# Fitting a helical minibinder to an acetyltransferase

How do you grip a protein surface that mixes greasy side chains with exposed backbone? Hydrocarbon is easy to cover with more hydrocarbon, but backbone amides give up their hydrogen bonds to water when they are buried. A 77-residue minibinder meets this problem on its target, a GNAT family N-acetyltransferase from Nitrobacteraceae.

Target sequence: MNEHFQALPIDHQDAIAAYPLVFMHDASITTQQWLRFVRRRSRGSSLQTGLIAIRDRRGVIHALFSYRVDSDLRVRKRLSISDLIVAHLPGSRIDDAVSSVVADVSAQHGCQIVTIERPFATPSARRTGCPTAEALLRRNRRVN

Starting binder: MLREIVKEFVFKKGSKLEKLIKEIIKLDEEGFKKNLIGQAMIALRQKFPEFSEEEFKEMEKIVEEEFEKLKKKVKKE

Predicted starting complex, target first:
């Protein structure tokens, strides 16, 4: 089933809905840890950080990521993507949706460069990388 | 047939999905249920891509039914 995906910032009200995706990614993360993480991100008054959920029309969250905009007086603005979690529904275009959302966030903040921090933190991830993260990096290089 | 697959893959004791279900039940939050069923269905589609859309819709019903059964059992604990 192909899905139309919508990206929205995650706040405290939406944090609960995202936990199943987070748990499937890393079962050691408790609901308390996740909610505390989101609360800290929601309380920031800076437009320099954020947390985005990508959901289908039914409200199921298929991906999320956190981001930070780094500004340097001598260097271009950079969008740093971290905590990228993707549930790959067979036949879906979730990777395309993630790339499009990142490009939109980059444009919204005037960033010239997109980087991905620690695309995988697990032992197996260190050996192979993340297909979604690699696709994202390639698309951003080609666009820029 | 489909129920046995759902029970073995989603509700098998000690499985990742069964652990998630028990965590969700403890919180008793309605917002978790939709995304729990969603993640269970994504996992089922990943593991068993050969089934039809009609069969996946039936499996989704079964996931919800078995979730409600487990919810009632956990209330007794």
């Amino acid at each position: 089933m192909n899905e139309h995906f919508q990206a929205l910032p995650i706040d405290h009200q939406d944090a609960i809905a995202a936990y199943p995706l987070v748990f499937m990614h890393d079962a050691s993360i408790t609901t308390q840890q996740w909610l505390r993480f989101v609360r800290r991100r929601s309380r920031g008054s800076s437009l320099q950080t954020g947390l985005i959920a990508i959901r289908d029309r039914r409200g199921v969250i298929h991906a999320l990521f956190s981001y930070r905009v780094d500004s340097d007086l001598r260097v271009r603005k950079r969008l740093s993507i971290s905590d990228l979690i993707v549930a790959h529904l067979p036949g879906s275009r979730i990777d395309d949706a993630v790339s499009s959302v990142v490009a939109d966030v980059s444009a919204q903040h005037g960033c010239q460069i997109v980087t991905i921090e620690r695309p995988f933190a697990t032992p197996s991830a260190r050996r192979t990388g993340c297909p979604t993260a690699e696709a994202l990096l390639r698309r951003n290089r080609r666009v820029n | 047939m489909l129920r046995e697959i759902v029970k073995e893959f989603v509700f098998k004791k000690g499985s990742k999905l069964e652990k998630l279900i028990k965590e969700i039940i403890k919180l008793d939050e309605e917002g978790f249920k939709k995304n729990l069923i969603g993640q269970a269905m994504i996992a089922l589609r990943q593991k068993f891509p050969e089934f039809s859309e009609e069969e996946f819709k039936e499996m989704e019903k079964i996931v919800e039914e078995e979730f409600e059964k487990l919810k009632k059992k956990v209330k007794k604990e």

All structures and binding outcomes here are computer predictions, with nothing measured at the bench. Each mutant carries one replacement in the binder and is compared with the template, meaning the best design so far.

## Helix 2 and the adjoining loop

Problem: Binder Glu29 sits in a loop against target Ile16. Does E29D make the binder less sticky in the prediction?

Solution: No, it is predicted to be stickier, and this mutant becomes the template. Asp29 still touches target Ile16. Elsewhere, binder Glu23 gains a hydrogen bond to target Thr31 and binder Leu36 meets target Pro20, while some contacts with target Met24 go. The shorter acid may let the helices settle differently.

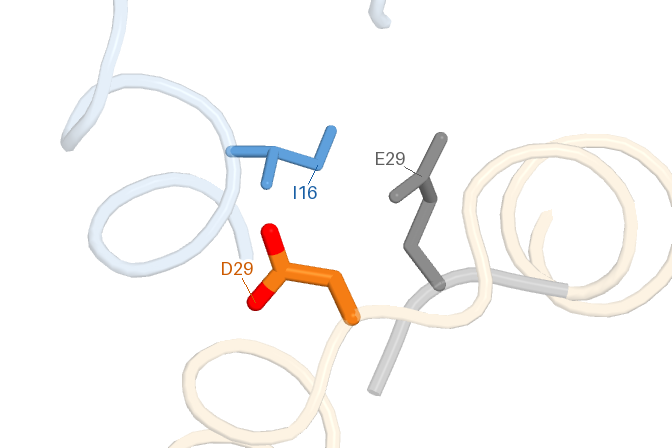
E29D beside target Ile16, with the old side chain gray, the new one orange and the target blue. Throughout, dashed lines are the polar contacts of just the one model drawn; only those that persist from model to model count as bonds in the text.

Problem: Binder Lys16, in helix 2, rests on target Phe23. Is K16N predicted to bind worse than the template?

Solution: No, it is expected to bind about the same, so the template stays. Asn16 also reaches the ring, suggesting that this contact needs no positive charge.

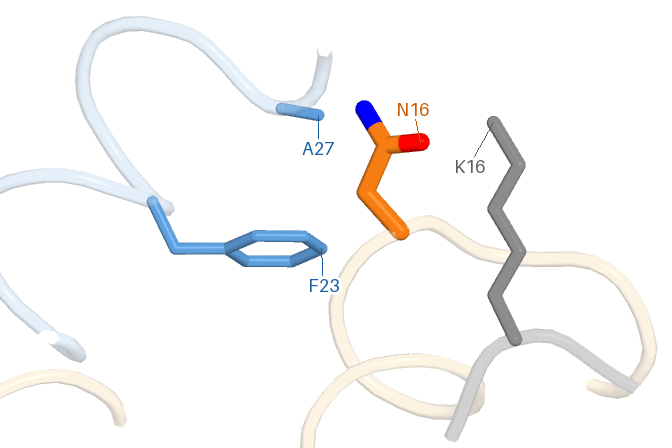
K16N near target Phe23 and Ala27, with the old binder laid onto the new pose.

Problem: Binder Glu23, also in helix 2, hydrogen-bonds to target Thr31. Does E23D leave predicted binding unchanged?

Solution: Yes, essentially unchanged, and Glu23 stays. The shorter Asp23 has no steady partner, so that hydrogen bond probably contributes little.

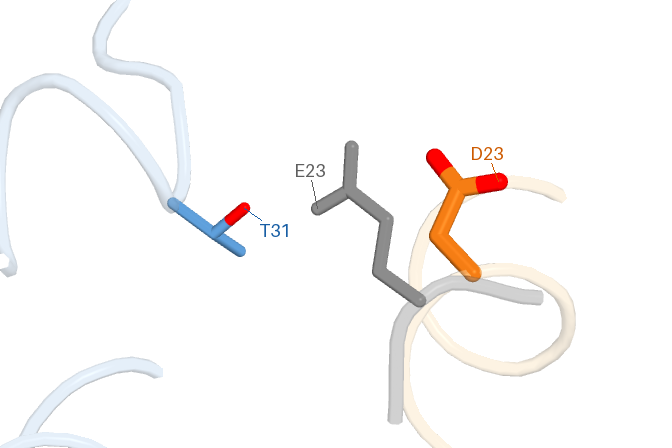
E23D beside target Thr31.

Problem: Binder Leu17, in helix 2, only grazes target Phe23. Does L17D leave modelled binding intact?

Solution: Yes, essentially untouched, and the template stands. Asp17 makes no lasting contact, the pose shifts, and binder Leu20 leaves target Tyr19 and Phe23. This edge appears forgiving.

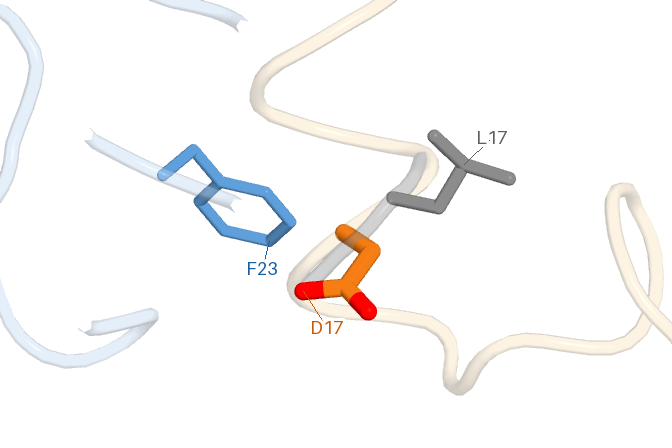
L17D near target Phe23.

## Helix 3 and the target backbone

Problem: Binder Asn35, in helix 3, hydrogen-bonds to the backbone of target Ala17, Gly59 and Ile61, and nestles against Ala17, Pro20 and Val60. Is N35Q predicted to be less sticky?

Solution: Yes, less sticky in the model, so it is dropped. Gln35 still fits against the target but keeps only the bond to Ile61. Its extra methylene probably carries the amide out of register with the other backbone partners.

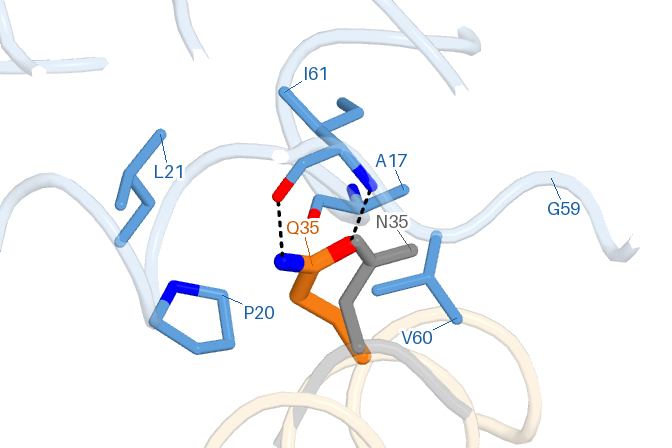
N35Q among target Ala17, Pro20, Gly59, Val60 and Ile61.

Problem: Binder Ile42, farther along helix 3, lies against target His62, Ala87 and Leu89. Does I42L make a worse binder in the model?

Solution: Yes, it is predicted to bind worse, and Ile42 stays. Leu42 keeps target His62 and Leu89 but loses Ala87. Moving the branch point seems to spoil the fit, even at equal size.

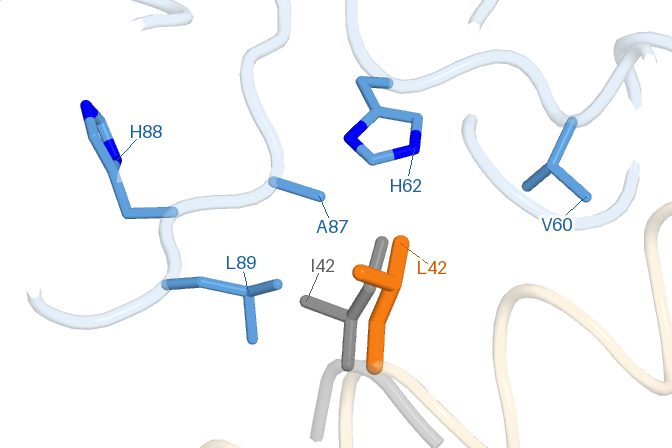
I42L beside target His62, Ala87 and Leu89.

Problem: N35I puts hydrocarbon in place of the binder amide that bridges target Ala17, Gly59 and Ile61. Is computed binding unchanged?

Solution: No, predicted binding falls sharply, and the mutant is discarded. Ile35 touches target Ala17 and Pro20, but its side chain cannot form hydrogen bonds, which likely leaves the target backbone unsatisfied.

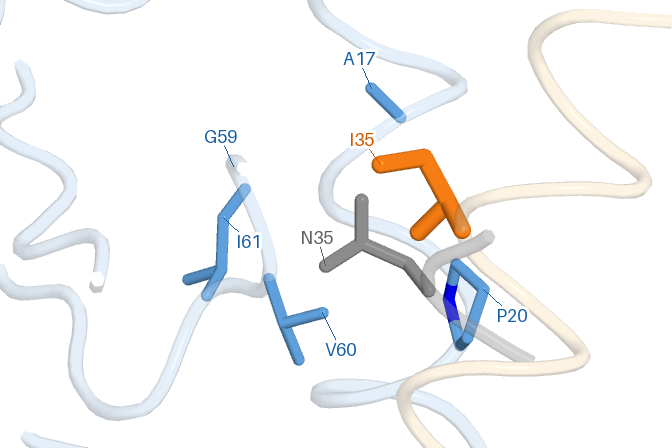
N35I among target Ala17, Pro20, Gly59 and Ile61.

Problem: Binder Gln46, in helix 3, hydrogen-bonds to the backbone of target His88 and leans on His88 and Pro90. Does Q46I leave predicted binding intact?

Solution: Yes, essentially untouched, so the template stays. Ile46 retains only target Pro90. The hydrogen bond is apparently dispensable here, perhaps because a compact aliphatic group suits the proline ring.

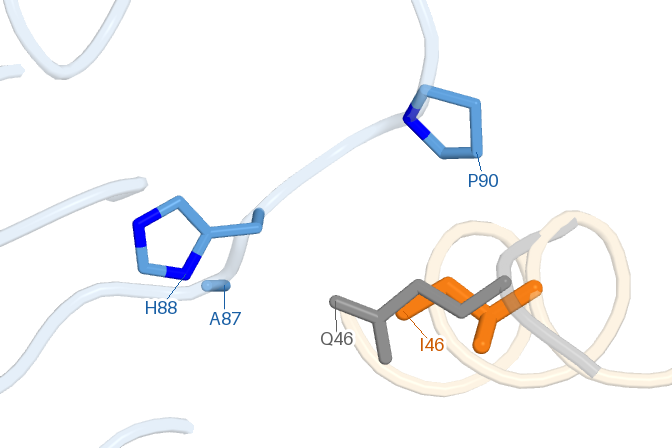
Q46I near target Ala87, His88 and Pro90.

Problem: Q46D places a short acid where binder Gln46 meets target His88 and Pro90. Does the modelled binder become less sticky?

Solution: Yes, it is predicted to be less sticky and is set aside. Asp46 keeps only target Pro90, as isoleucine does, but a charge so near that nonpolar ring may cost more to strip of water.

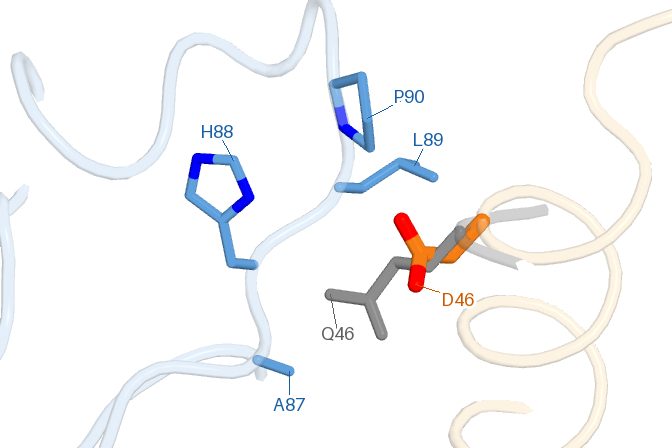
Q46D near target His88, Leu89 and Pro90.

## The central helix and its flanks

Problem: Back on helix 2, binder Leu17 just brushes target Phe23. Is L17I expected to bind worse than the template?

Solution: No, predicted binding is about the same, and Leu17 remains. Ile17 touches target Met24, and binder Lys16 regains a bond to that residue's backbone. Losses elsewhere may offset these gains.

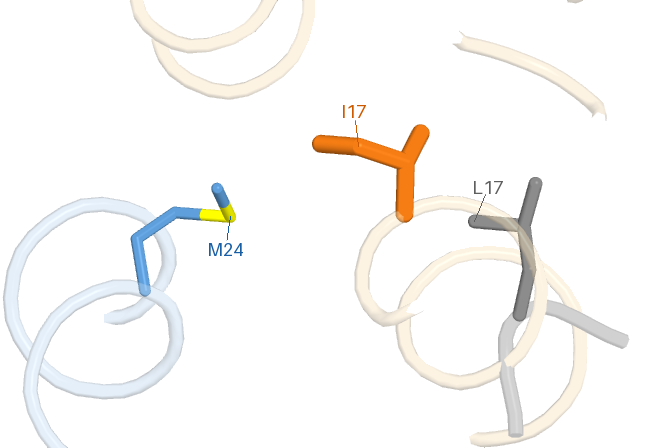
L17I beside target Met24, with the old binder laid onto the new pose.

Problem: Q46F brings an aromatic ring to the binder position that contacts target His88 and Pro90. Does it leave predicted binding unchanged?

Solution: No, computed binding goes down, and the template holds. Phe46 touches only target Pro90. So does the tolerated isoleucine, so that contact cannot explain the difference, though the rigid ring may be harder to accommodate.

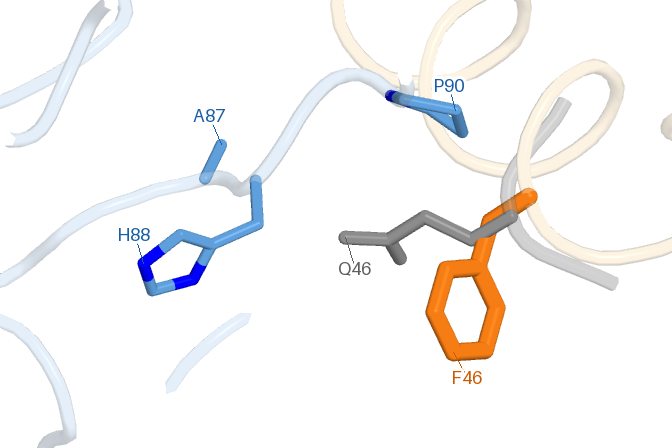
Q46F near target Ala87, His88 and Pro90.

Problem: N35V puts a small branched side chain where binder Asn35 bonds to target Ala17, Gly59 and Ile61. Does modelled binding stay intact?

Solution: No, predicted binding is severely impaired, and Asn35 stays. The model finds no reliable placement, so there are no contacts to interpret. Loss of the amide is a plausible cause, as with isoleucine.

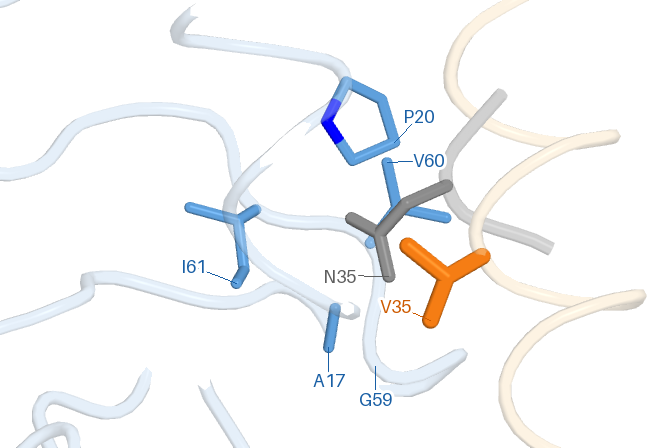
N35V with target Ala17, Pro20, Gly59 and Ile61.

Problem: Binder Arg45, in helix 3, lies across target Leu89 and Pro90. With R45Y, is the binder predicted to become less sticky?

Solution: No, it is about equally sticky in the model, and Arg45 is retained. Tyr45 covers the same pair, suggesting that a ring can stand in for arginine's carbon stem.

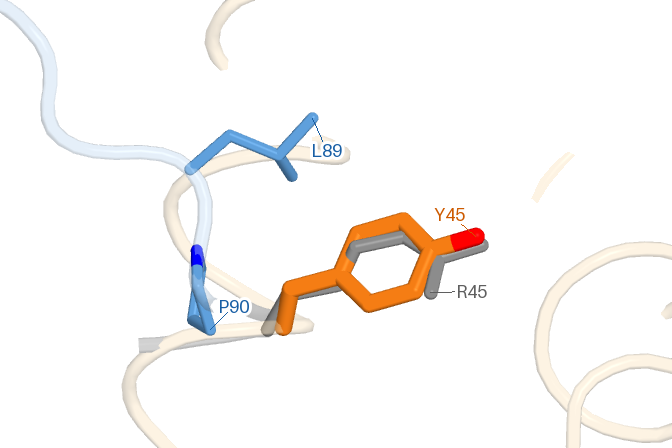
R45Y against target Leu89 and Pro90.

Problem: N35H offers a polar ring in place of the binder amide bonded to target Ala17, Gly59 and Ile61. Is this a worse binder in the prediction?

Solution: Yes, it is expected to bind worse and is not kept. His35 touches only target Ala17 and makes none of the backbone bonds. Polarity seems insufficient without asparagine's geometry.

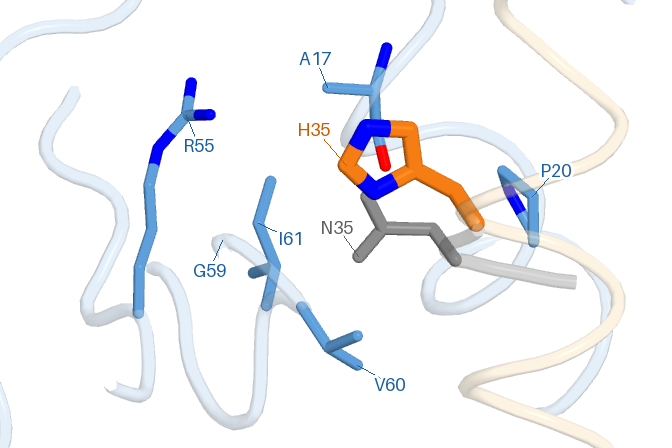
N35H among target Ala17, Pro20, Arg55, Gly59 and Ile61.

Problem: Binder Glu60, in helix 4, forms a salt bridge with target Arg58. Does E60P leave computed binding unchanged?

Solution: Yes, about unchanged, and Glu60 stays. Pro60 has no stable target contact. The bridge may be worth little because water competes for both charges, though this result does not establish that proline is harmless to the fold.

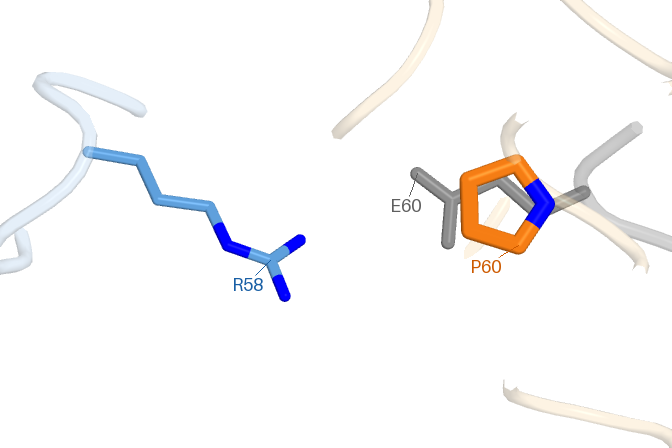
E60P near target Arg58.

## Along the face of helix 3

Problem: Binder Gln39 fits against target Pro20, Leu21 and Met24 while hydrogen-bonding to the backbone of Ile61. Does Q39Y leave predicted binding intact?

Solution: No, it greatly impairs modelled binding and is rejected. Tyr39 keeps target Pro20 and Met24 but loses Leu21 and the Ile61 bond. The pose shifts, and binder Asn35 loses its bond to target Gly59, so the bulky ring probably displaces its neighbors too.

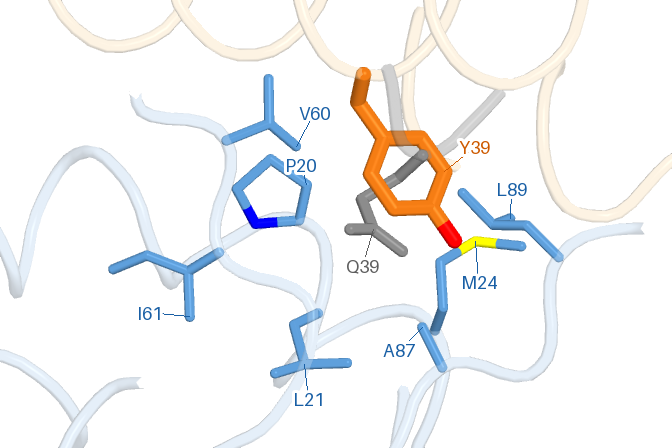
Q39Y among target Pro20, Leu21, Met24 and Ile61.

Problem: R45I shortens and neutralizes the binder side chain covering target Leu89 and Pro90. Is the mutant expected to be less sticky?

Solution: No, it is predicted to be about as sticky, leaving the template as it is. Ile45 keeps both partners. As with tyrosine, nonpolar contact seems to be enough.

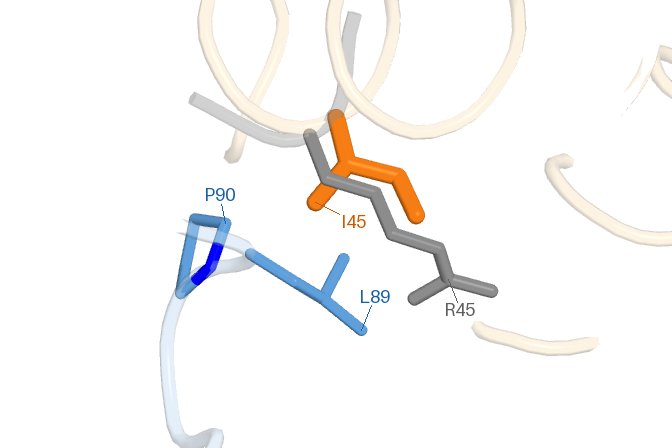
R45I against target Leu89 and Pro90.

Problem: Q46R puts a long, positive side chain where binder Gln46 touches target Pro90 and bonds to the His88 backbone. Does it bind worse than the template in the model?

Solution: No, it is predicted to bind better, and Q46R joins E29D in the template. Arg46 preserves the backbone bond and touches both target residues, unlike the other replacements here. Glutamine has the same partners, so the gain is not obvious from them, but a longer, charged donor may bond more favorably.

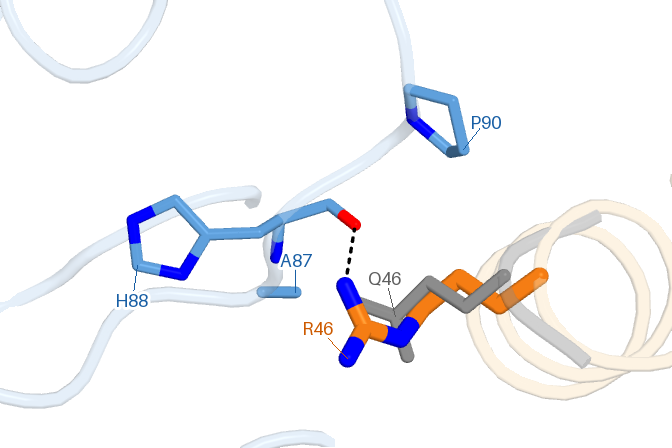
Q46R near target Ala87, His88 and Pro90.

Problem: In this template, binder Phe32, early in helix 3, touches target Pro20. Does F32M leave predicted binding unchanged?

Solution: No, computed binding goes up, and the replacement is kept. Met32 reaches target Ile16, Tyr19 and Pro20, and binder Asn35 recovers a bond to target Gly59 that lapses with Q46R. Binder Ile24 loses its contacts, but flexible methionine may follow this patch more closely than a flat ring can.

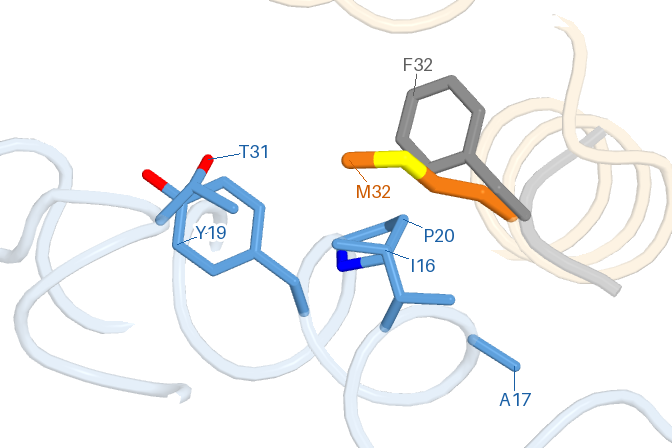
F32M among target Ile16, Tyr19 and Pro20.

## The whole interface

The best design combines E29D, Q46R and F32M. It is predicted to bind far better than the starting binder, with a confidently modelled interface.

Final binder: MLREIVKEFVFKKGSKLEKLIKEIIKLDDEGMKKNLIGQAMIALRRKFPEFSEEEFKEMEKIVEEEFEKLKKKVKKE

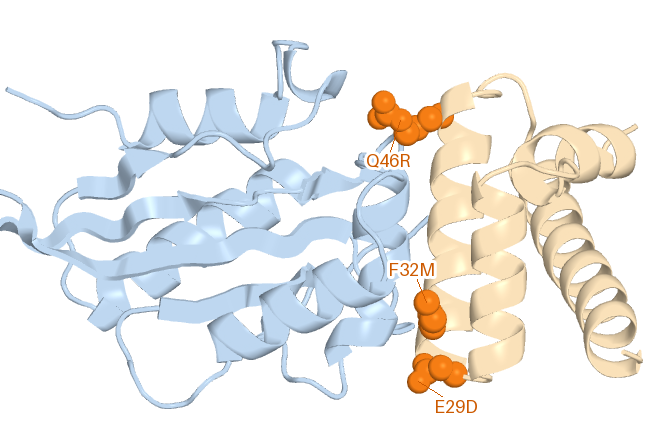
The final complex, with the target pale blue, the binder pale orange and the side chains changed by E29D, F32M and Q46R as orange spheres.

What does this target want? The predictions favor a binder whose helix 3 presents well-placed polar groups to the target backbone. Asparagine is preferred at binder position 35, where it links target Ala17, Gly59 and Ile61. Glutamine at 39 combines a backbone bond with nonpolar contact, and arginine does best at 46, reaching the backbone of target His88.

Around these bonds, the predictions favor particular hydrophobic shapes: methionine at binder position 32 for target Ile16, Tyr19 and Pro20, and isoleucine at 42 for target Ala87 and Leu89. Aspartate is preferred to glutamate at binder position 29, perhaps indirectly, since it has no steady target contact in the final model. Binder positions 16, 17, 23, 45 and 60 tolerate the replacements tried.

The modelled results argue most strongly against branched hydrocarbons at binder position 35 and tyrosine at 39. They also discourage glutamine or histidine at 35, leucine at 42, and aspartate or phenylalanine at 46.